# Shaping a minibinder against YflN

The target was YflN, a putative metallo-hydrolase from Bacillota, and this sequence may be one domain of it: MKIAEGLDILELGNEERRMNATLIWDDKNVILIDAGLPGQIENIREEVEKAGVSFDRINKIIITHHDLDHIGSLSSIVKNSKSEIEVLAHSGERPYIEGDKIGIKITPERLSSMPDSMKETIKQLKTKVNRIVKDEENLPYCGGIEVIYTPGHTPGHICLYLRKYKALVTGDAMNVVNNELIGPNPEYTFDMEQAMESLKKLTKYDIETVICYHGGVFTKNSNERIAKLANS

The starting design was an 81-residue minibinder: SREAMRRALEKLKRELAEAMERYTERIARKLQRLYDAVDRILDRLDRGEDVTPAVDAVIAGAFVIFMFEAPSGDPRSDRRR

Here is the predicted structure of the unmutated complex.
């Protein structure tokens, strides 16, 4: 779904479970933000091509956090691209993305309930993080991308402010449910108190468009709605 | 290879069948749909078709079920919606 010239949402889910990666690009860079579930490289390829961009032009991937539905196709994309891809993430996410630690949401109970072939897939999900990003860092790409450290959902969770577009990519710090912007999902949030505190950082930005990985786009007085969530 | 993929798909099919016995009707129906998809993929693989997109879809569907829809503890602990 096109948001603006050089900014698209990649629809990777279905009506029951919506998942929206973000593609931002210009003449110099094609940047994918998050990488779906395991097994979604061809879905991502199709969505990138629909946006009018060659998949092999992707040269950077920014990961908001390490949950399996955000890094699931990361290794496959890096391995199968004709281009060298720079993977960027916060230092708090690197051990999970590189496979030194099992993902926080992959509890012993969940592992024990999984087929062995899925456990084997998880063991193979390892990707080098080429560049560590930091709170308030400005990435000089696609009109400016500001990193916002928003821990709580995971320890190294980040949002990205897309300056040219006045758009916020939230990862899982916020969600859209029934056309309403809501806070982090308590069921899937590592530290709910920290996650709610992190929302206060978002009130400093002039935001027209909110892009939530789960639920999609929100534009109805975004600054006011975010301020309300941050003070709840 | 095709033979390696065949072995992996047969293993996954058995694992899905075993999982269906552990879960409630809601989850078992979702697992049954994946099982049937794997079965069709195996037929297509035996005909020499490129099954990669279909295999990828089954992988993604399995992760949705086991990470987000199935209960994380007791498989019989299930909340209807």
């Amino acid at each position: 779904m096109k948001i603006a010239e050089g900014l698209d949402i990649l629809e990777l889910g279905n009506e029951e479970r919506r998942m929206n990666a973000t593609l931002i690009w210009d003449d110099k860079n094609v940047i994918l933000i998050d990488a779906g579930l395991p097994g979604q490289i061809e879905n991502i390829r199709e969505e990138v091509e629909k946006a009018g961009v060659s998949f092999d032009r992707i040269n950077k991937i920014i990961i908001t956090h390490h949950d399996l539905d955000h890094i699931g196709s990361l290794s496959s994309i890096v391995k199968n691209s004709k281009s060298e891809i720079e993977v960027l993430a916060h230092s708090g996410e690197r051990p999970y993305i590189e496979g030194d630690k099992i993902g926080i949401k992959i509890t012993p109970e969940r592992l024990s309930s999984m087929p062995d072939s899925m456990k084997e897939t998880i063991k193979q999900l390892k990707t080098k993080v080429n560049r560590i990003v930091k709170d308030e860092e400005n990435l000089p790409y696609c009109g400016g991308i500001e990193v916002i450290y928003t821990p709580g959902h995971t320890p190294g969770h980040i949002c990205l402010y897309l300056r040219k577009y006045k758009a916020l990519v939230t990862g899982d710090a916020m969600n859209v449910v029934n056309n309403e912007l809501i806070g982090p999902n308590p069921e899937y949030t590592f530290d709910m108190e920290q996650a709610m505190e992190s929302l206060k950082k978002l009130t400093k930005y002039d935001i027209e468009t909110v892009i939530c990985y789960h639920g999609g786009v929100f534009t109805k007085n975004s600054n006011e709605r975010i301020a309300k969530l941050a003070n709840s | 290879s095709r033979e390696a993929m065949r072995r992996a798909l047969e293993k996954l099919k058995r694992e899905l069948a075993e999982a269906m016995e552990r879960y409630t009707e809601r989850i078992a129906r979702k697992l049954q749909r994946l099982y049937d998809a794997v079965d069709r993929i195996l037929d297509r693989l035996d005909r020499g078709e490129d099954v990669t997109p279909a295999v990828d879809a089954v992988i993604a569907g399995a992760f949705v079920i086991f990470m987000f829809e199935a209960p994380s503890g007791d498989p019989r602990s299930d909340r209807r919606r």

All structures and outcomes here were computed rather than measured, with each design judged at its predicted interface.

The site centred on a largely hydrophobic patch formed by target Leu37, Pro38, Leu68, Met114, Pro115, Met118, Thr121 and Ile122, bordered by charged residues such as Glu16, Arg17, Arg110 and Asp116. The binder's third helix lay across it, presenting Phe63, Phe66, Met67 and Phe68, while Glu15 on its first helix hydrogen-bonded to target Asp116 and Ser117. Every substitution was in the binder, and each variant was built from and compared with the running best, initially the starting design.

## The aromatic face of the third helix

Here Leu12Val + Phe63Trp + Glu69Asp kept predicted binding about steady. The binder's Trp63 retained the phenylalanine's partners and also reached target Met114. Its new Asp69 formed a salt bridge with target Arg17 but stayed near the like-charged Glu16, while its Val12 lost a faint contact with target Ser117. The patch apparently had room for a larger ring, but the added contacts brought no net gain, and the starting design stayed.

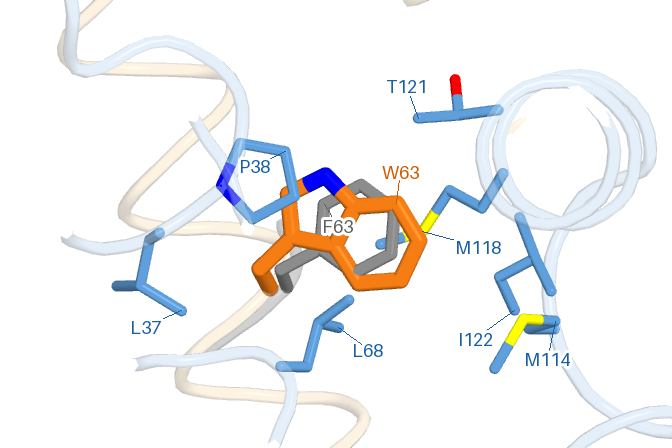
Phe63Trp, with the old side chain in gray, the new one in orange, and target residues including Leu68, Met114 and Met118 in blue. Only one of the repeated predictions is pictured each time, with dashes for its possible hydrogen bonds; the discussion ignores those that don't recur across predictions.

The bottom line on Ile59Met + Phe63Tyr + Phe66Lys was far poorer predicted binding. The original side chains had all rested on the hydrophobic patch, with binder Phe66 covering target Met114, Pro115 and Met118. The variant could not be placed reliably, leaving no new contacts to inspect, although a charged lysine would plausibly suit that surface badly.

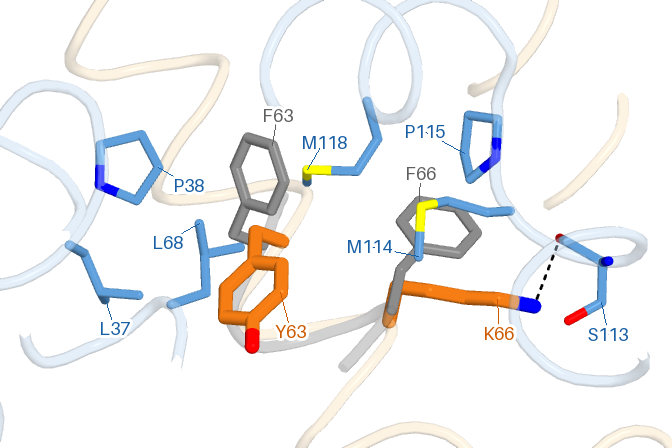
Phe63Tyr + Phe66Lys, with target Pro38, Leu68, Met114, Pro115 and Met118.

Leu12Val + Asp56Leu + Phe63Tyr was predicted to disfavor binding. Binder Val12 still grazed target Ser117, and Leu56 reached target Pro38 as well as Gly39. Binder Tyr63 kept target Leu68 and gained Leu37, but let go of Pro38, Met118, Thr121 and Ile122. A hydroxyl is costly to bury among nonpolar groups, which may have contributed.

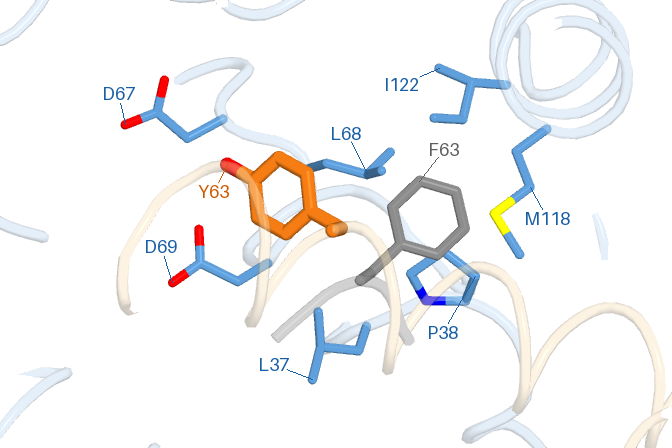
Phe63Tyr, with target Leu37, Pro38, Leu68, Met118 and Ile122.

Here Phe63Tyr + Phe66Glu + Ser72Ala lowered modelled binding sharply. This time the tyrosine kept all of the phenylalanine's partners. Binder Glu66, however, held only target Met118, giving up Met114 and Pro115, and binder Ala72 lost the serine's contact with target Arg110. Trading a broad ring for a carboxylate probably left hydrophobic surface poorly covered.

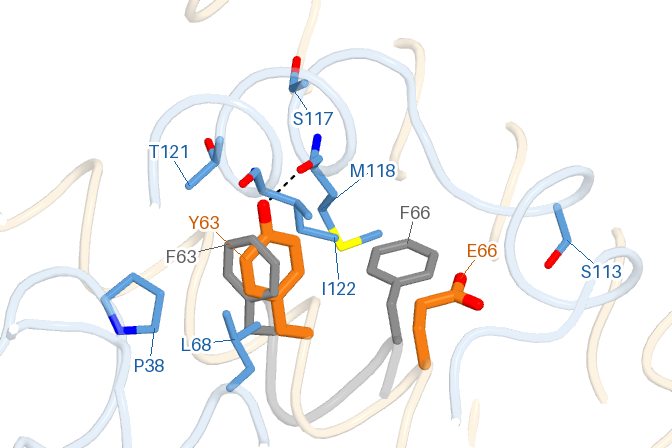
Phe63Tyr + Phe66Glu, with target Pro38, Leu68, Met118, Thr121 and Ile122.

For Phe66Asn + Phe68Gly, the bottom line was much weaker predicted binding. Binder Phe68 had lain against target Arg17, Asp69 and Tyr188, with a backbone hydrogen bond to that tyrosine, whereas glycine made no lasting contact. Binder Asn66 kept only target Met118, and the pose shifted. Removing both rings likely cost considerable packing, and glycine may also have loosened the helix.

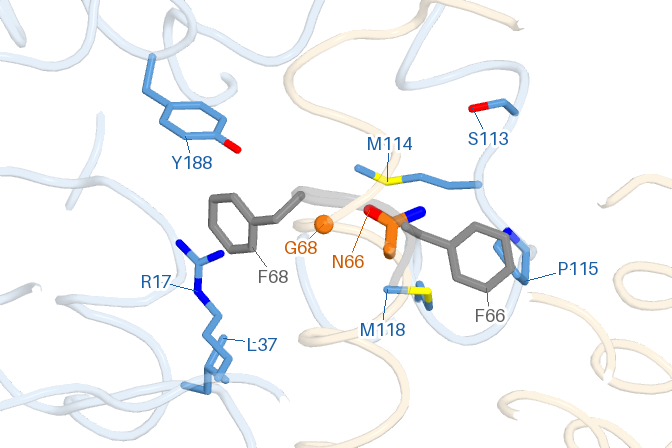
Phe66Asn + Phe68Gly, with target Arg17, Met114, Pro115, Met118 and Tyr188.

## The flanks of the patch and the first helix

Ala60Leu + Ala62Trp + Glu69Ile, within the binder's third helix, strongly disfavored computed binding. Each side chain found additional packing: leucine against target Gln40, tryptophan against target Pro115 and isoleucine against target Glu16. Elsewhere, binder Arg22, Ile59 and Met67 lost their respective contacts with target Ser113, Pro38 and Lys105. The extra bulk may have kept the binder from seating closely.

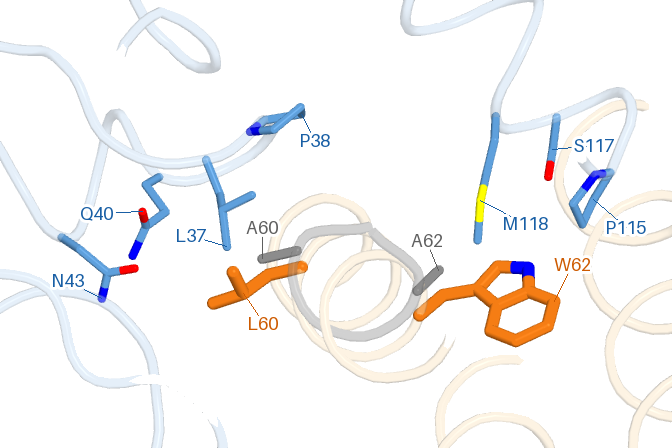
Ala60Leu + Ala62Trp, with target Leu37, Gln40, Pro115 and Met118.

Here Glu15Asp + Phe66Leu lowered predicted binding. Binder Asp15 still hydrogen-bonded to target Ser117, but lost the glutamate's packing against Pro115 and Asp116 and its bond to the Asp116 backbone. Binder Leu66 no longer touched target Met114. Both substitutions preserved the general chemistry while shortening the side chain, suggesting that reach mattered at one or both positions.

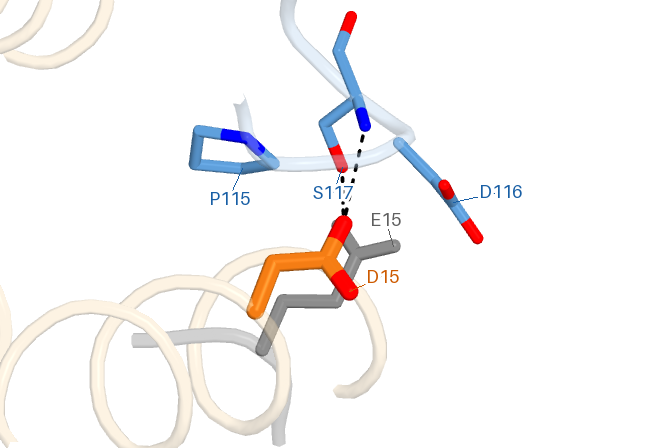
Glu15Asp, with target Pro115, Asp116 and Ser117.

Asp56Arg + Ala60Gly came down to poorer modelled binding. The arginine touched target Gly39 just as the aspartate had, while the glycine only skimmed target Leu37 and Pro38, where alanine had sat against Leu37. Binder Glu15 also lost a hydrogen bond to target Ser117. Alanine's methyl group may have supplied both packing and helix stability.

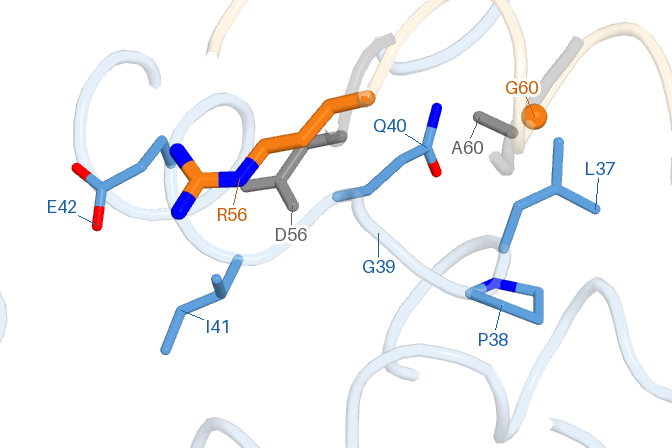
Asp56Arg + Ala60Gly, with the target stretch from Leu37 to Glu42.

Glu15Arg + Phe68Ala, within the binding region, was predicted to disfavor binding heavily. No dependable arrangement of the complex emerged, so only the old contacts offered clues. The variant removed both the carboxylate that had bonded to target Asp116 and Ser117 and the ring that had met target Arg17 and Tyr188, possibly releasing separate anchors at once.

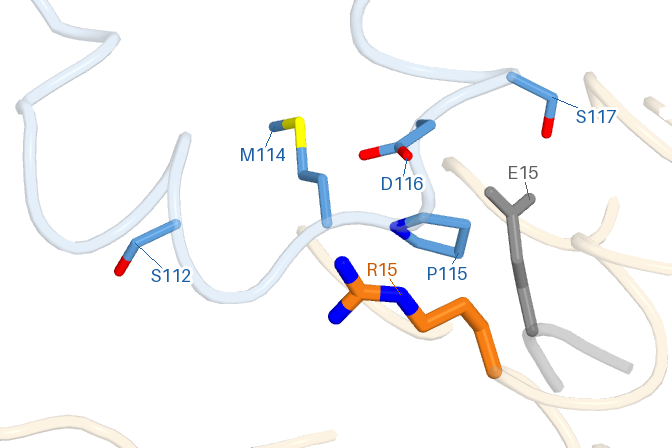
Glu15Arg, with target Met114, Pro115, Asp116 and Ser117.

Here Glu15Lys + Phe66Met greatly lowered expected binding, and the binder's position was again uncertain. Lysine might seem a natural partner for target Asp116, but binder Glu15 had bonded to the backbone there. Backbone NH groups need an acceptor, which lysine's side chain cannot provide. That was a plausible cause, though inseparable from the loss of the ring over target Met114 and Pro115.

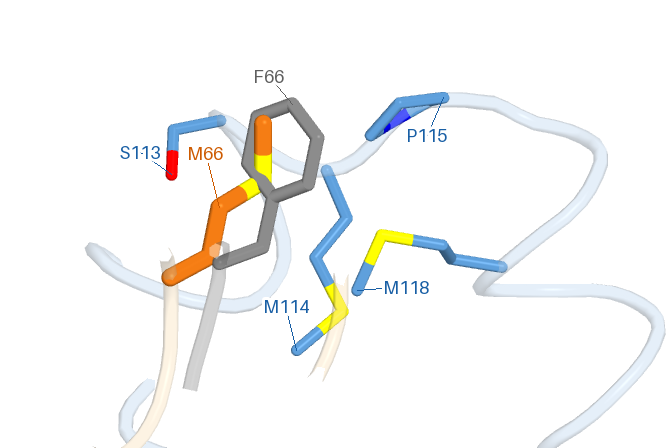
Phe66Met, with target Ser113, Met114, Pro115 and Met118.

The bottom line on Arg22Gln + Ala62Val was essentially unaffected predicted binding. The glutamine dropped the arginine's hydrogen bond to the backbone of target Ser113, and the valine only brushed target Met118, against which alanine had rested. Those contacts therefore seemed dispensable. The starting design remained the running best.

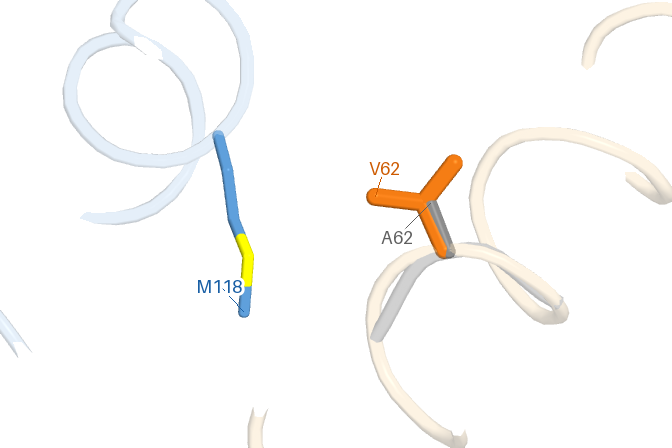
Ala62Val, with target Met118.

Lys11Arg + Arg76Lys favored binding in the prediction. Binder Lys11 had hardly reached target Asp116 and Ser117, whereas Arg11 lay against Ser117 and formed a salt bridge with target Glu120. Binder position 76 had no stable contact before or after. Arginine's long reach and broad charged tip offered the likelier explanation, although neither substitution was tested alone. Both were carried forward in the new running best.

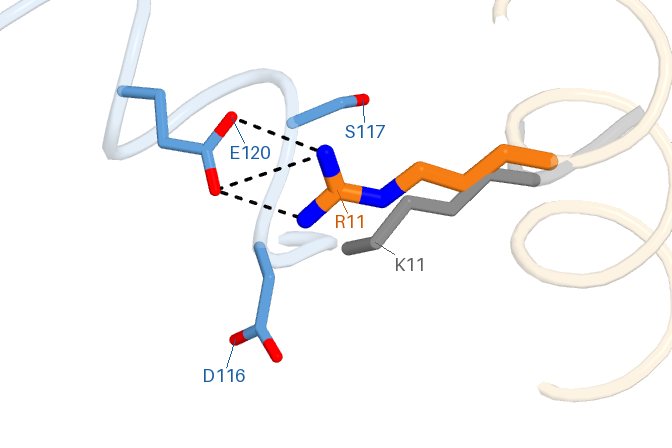
Lys11Arg, with target Asp116, Ser117 and Glu120.

## Along the length of the third helix

Here Tyr23Phe + Ile59Val + Met67Tyr raised predicted binding. Binder Tyr67 kept the methionine's contacts with target Leu68, Arg110 and Met114, lost Ile106, and hydrogen-bonded to Arg110 through its own backbone. Binder Val59 touched target Gly39 instead of Pro38, while position 23 still only grazed target Ser113. Binder Thr52 and Asp56 also engaged target Glu42, the latter through a bond to its backbone despite their like charges. The helix may have settled more fully along the site, but no single substitution could be credited. All three joined the running best.

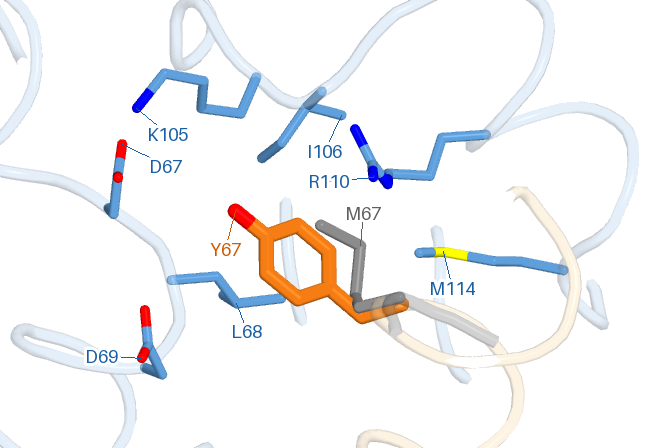
Met67Tyr, with target Leu68, Lys105, Ile106, Arg110 and Met114.

For Asp56Ser + Phe63Ile, the upshot was far poorer computed binding. The serine kept target Gly39 but lost Glu42, including the backbone hydrogen bond. The isoleucine gained target Leu37 while giving up Thr121 and Ile122. A short, branched side chain apparently could not span the patch as the ring had, and binder Thr52 lost its hold on target Glu42 too.

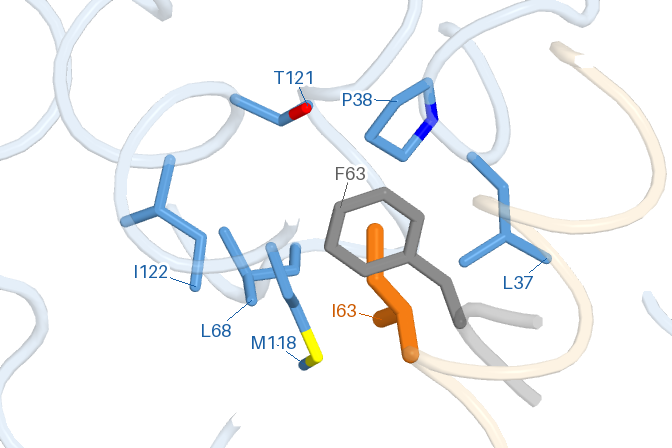
Phe63Ile, with target Leu37, Pro38, Leu68, Met118, Thr121 and Ile122.

Ala60Thr + Val64Ile + Phe66Tyr, on the binding face, disfavored modelled binding. The threonine added a hydrogen bond to the backbone of target Pro38, the isoleucine touched target Leu37 instead of Arg17, and the tyrosine added target Ser113 to the ring's partners. On the first helix, however, binder Arg11 lost target Ser117 and Glu120, and binder Glu15 lost its bond to the Ser117 backbone. Those losses may have outweighed the local gains.

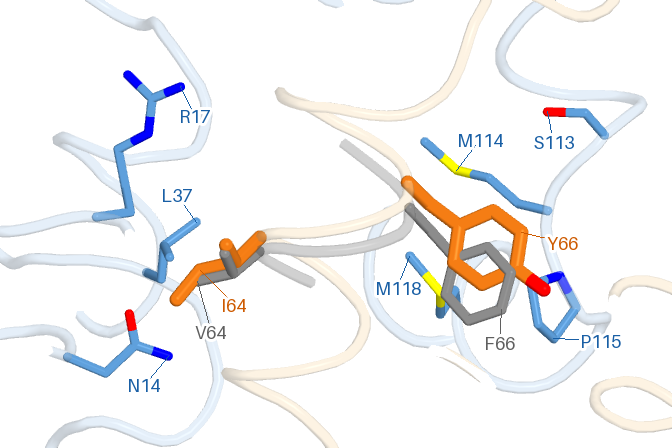
Val64Ile + Phe66Tyr, with target Arg17, Leu37, Ser113, Met114 and Met118.

## The binder's tail and the central patch

Here Phe63Leu + Pro71Trp + Arg80Asp lowered predicted binding. Binder Leu63 lost target Leu68, Trp71 met target Arg110 as the proline had, and Asp80 gave up the arginine's contact with target Glu187. The pose shifted, and the hydrogen bond to target Glu42 disappeared. Leucine may have underfilled the patch, though the tail substitutions could also have contributed.

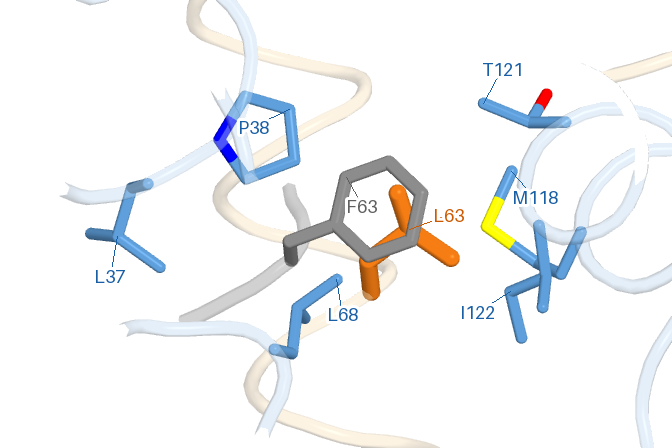
Phe63Leu, with target Pro38, Leu68, Met118, Thr121 and Ile122.

The bottom line on Thr52Phe + Arg80Asn was little change in expected binding. In a shifted pose, binder Phe52 reached target Ile41 as well as Glu42, while Asn80 lost contact with target Glu187. Either the effects cancelled or these peripheral positions mattered little. The running best stayed as it was.

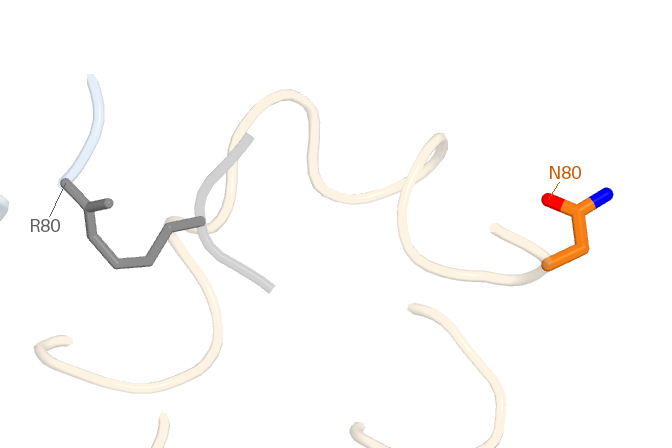
Arg80Asn, with the old binder laid onto the new pose and no target residue near enough to draw.

Phe63Tyr + Phe66Leu, within the binding region, was predicted to disfavor binding strongly. Binder Tyr63 lost target Thr121 but gained Leu37, Met114 and a hydrogen bond to the Met118 backbone, while binder Leu66 again lost target Met114. The contacts alone did not explain so large a drop, although each substitution had also appeared in earlier variants that fared worse.

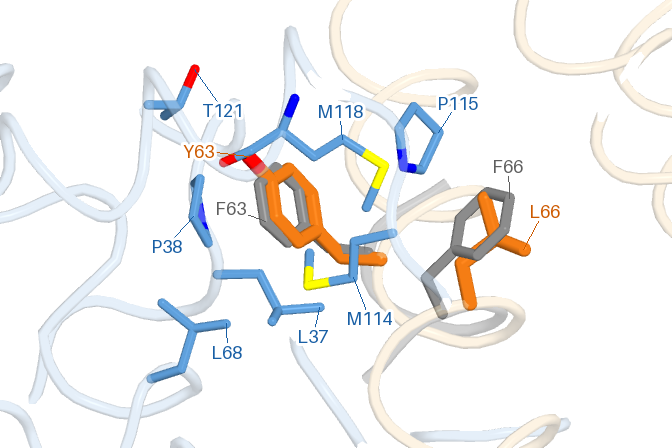
Phe63Tyr + Phe66Leu, with target Leu37, Leu68, Met114, Pro115 and Met118.

## The whole interface

The best design overall carried Lys11Arg + Tyr23Phe + Ile59Val + Met67Tyr + Arg76Lys. It had a confidently modelled interface and was predicted to bind better than the start.

Its sequence was: SREAMRRALERLKRELAEAMERFTERIARKLQRLYDAVDRILDRLDRGEDVTPAVDAVVAGAFVIFYFEAPSGDPKSDRRR

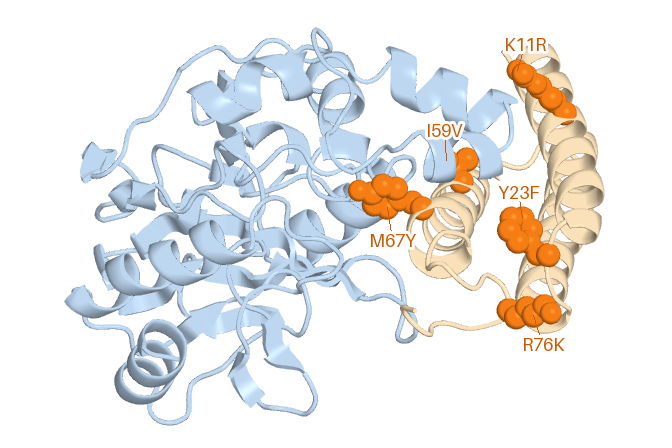
The final complex, with the target in pale blue, the binder in pale orange and the side chains that differ from the start as orange spheres.

The predictions favored a binder with an aromatic face: Phe63 spanning target Pro38, Leu68, Met118, Thr121 and Ile122, Phe66 covering target Met114, Pro115 and Met118, and Phe68 meeting target Arg17, Asp69 and Tyr188. Tryptophan was tolerated at position 63, but every other variant replacing one of these rings fared worse, always with other substitutions alongside. Binder Tyr67, beside target Arg110, and the compact Val59 belonged to a favored combination.

Around that core, the predictions favored well-placed polar side chains on the binder: Glu15 accepting hydrogen bonds from target Asp116 and Ser117, Arg11 reaching target Glu120, and Asp56 bonding to the backbone of target Glu42. They disfavored combinations that put a positive or shorter side chain at position 15, moved away from alanine at 60, or made the three phenylalanines smaller, charged or more polar, even when new contacts appeared in exchange.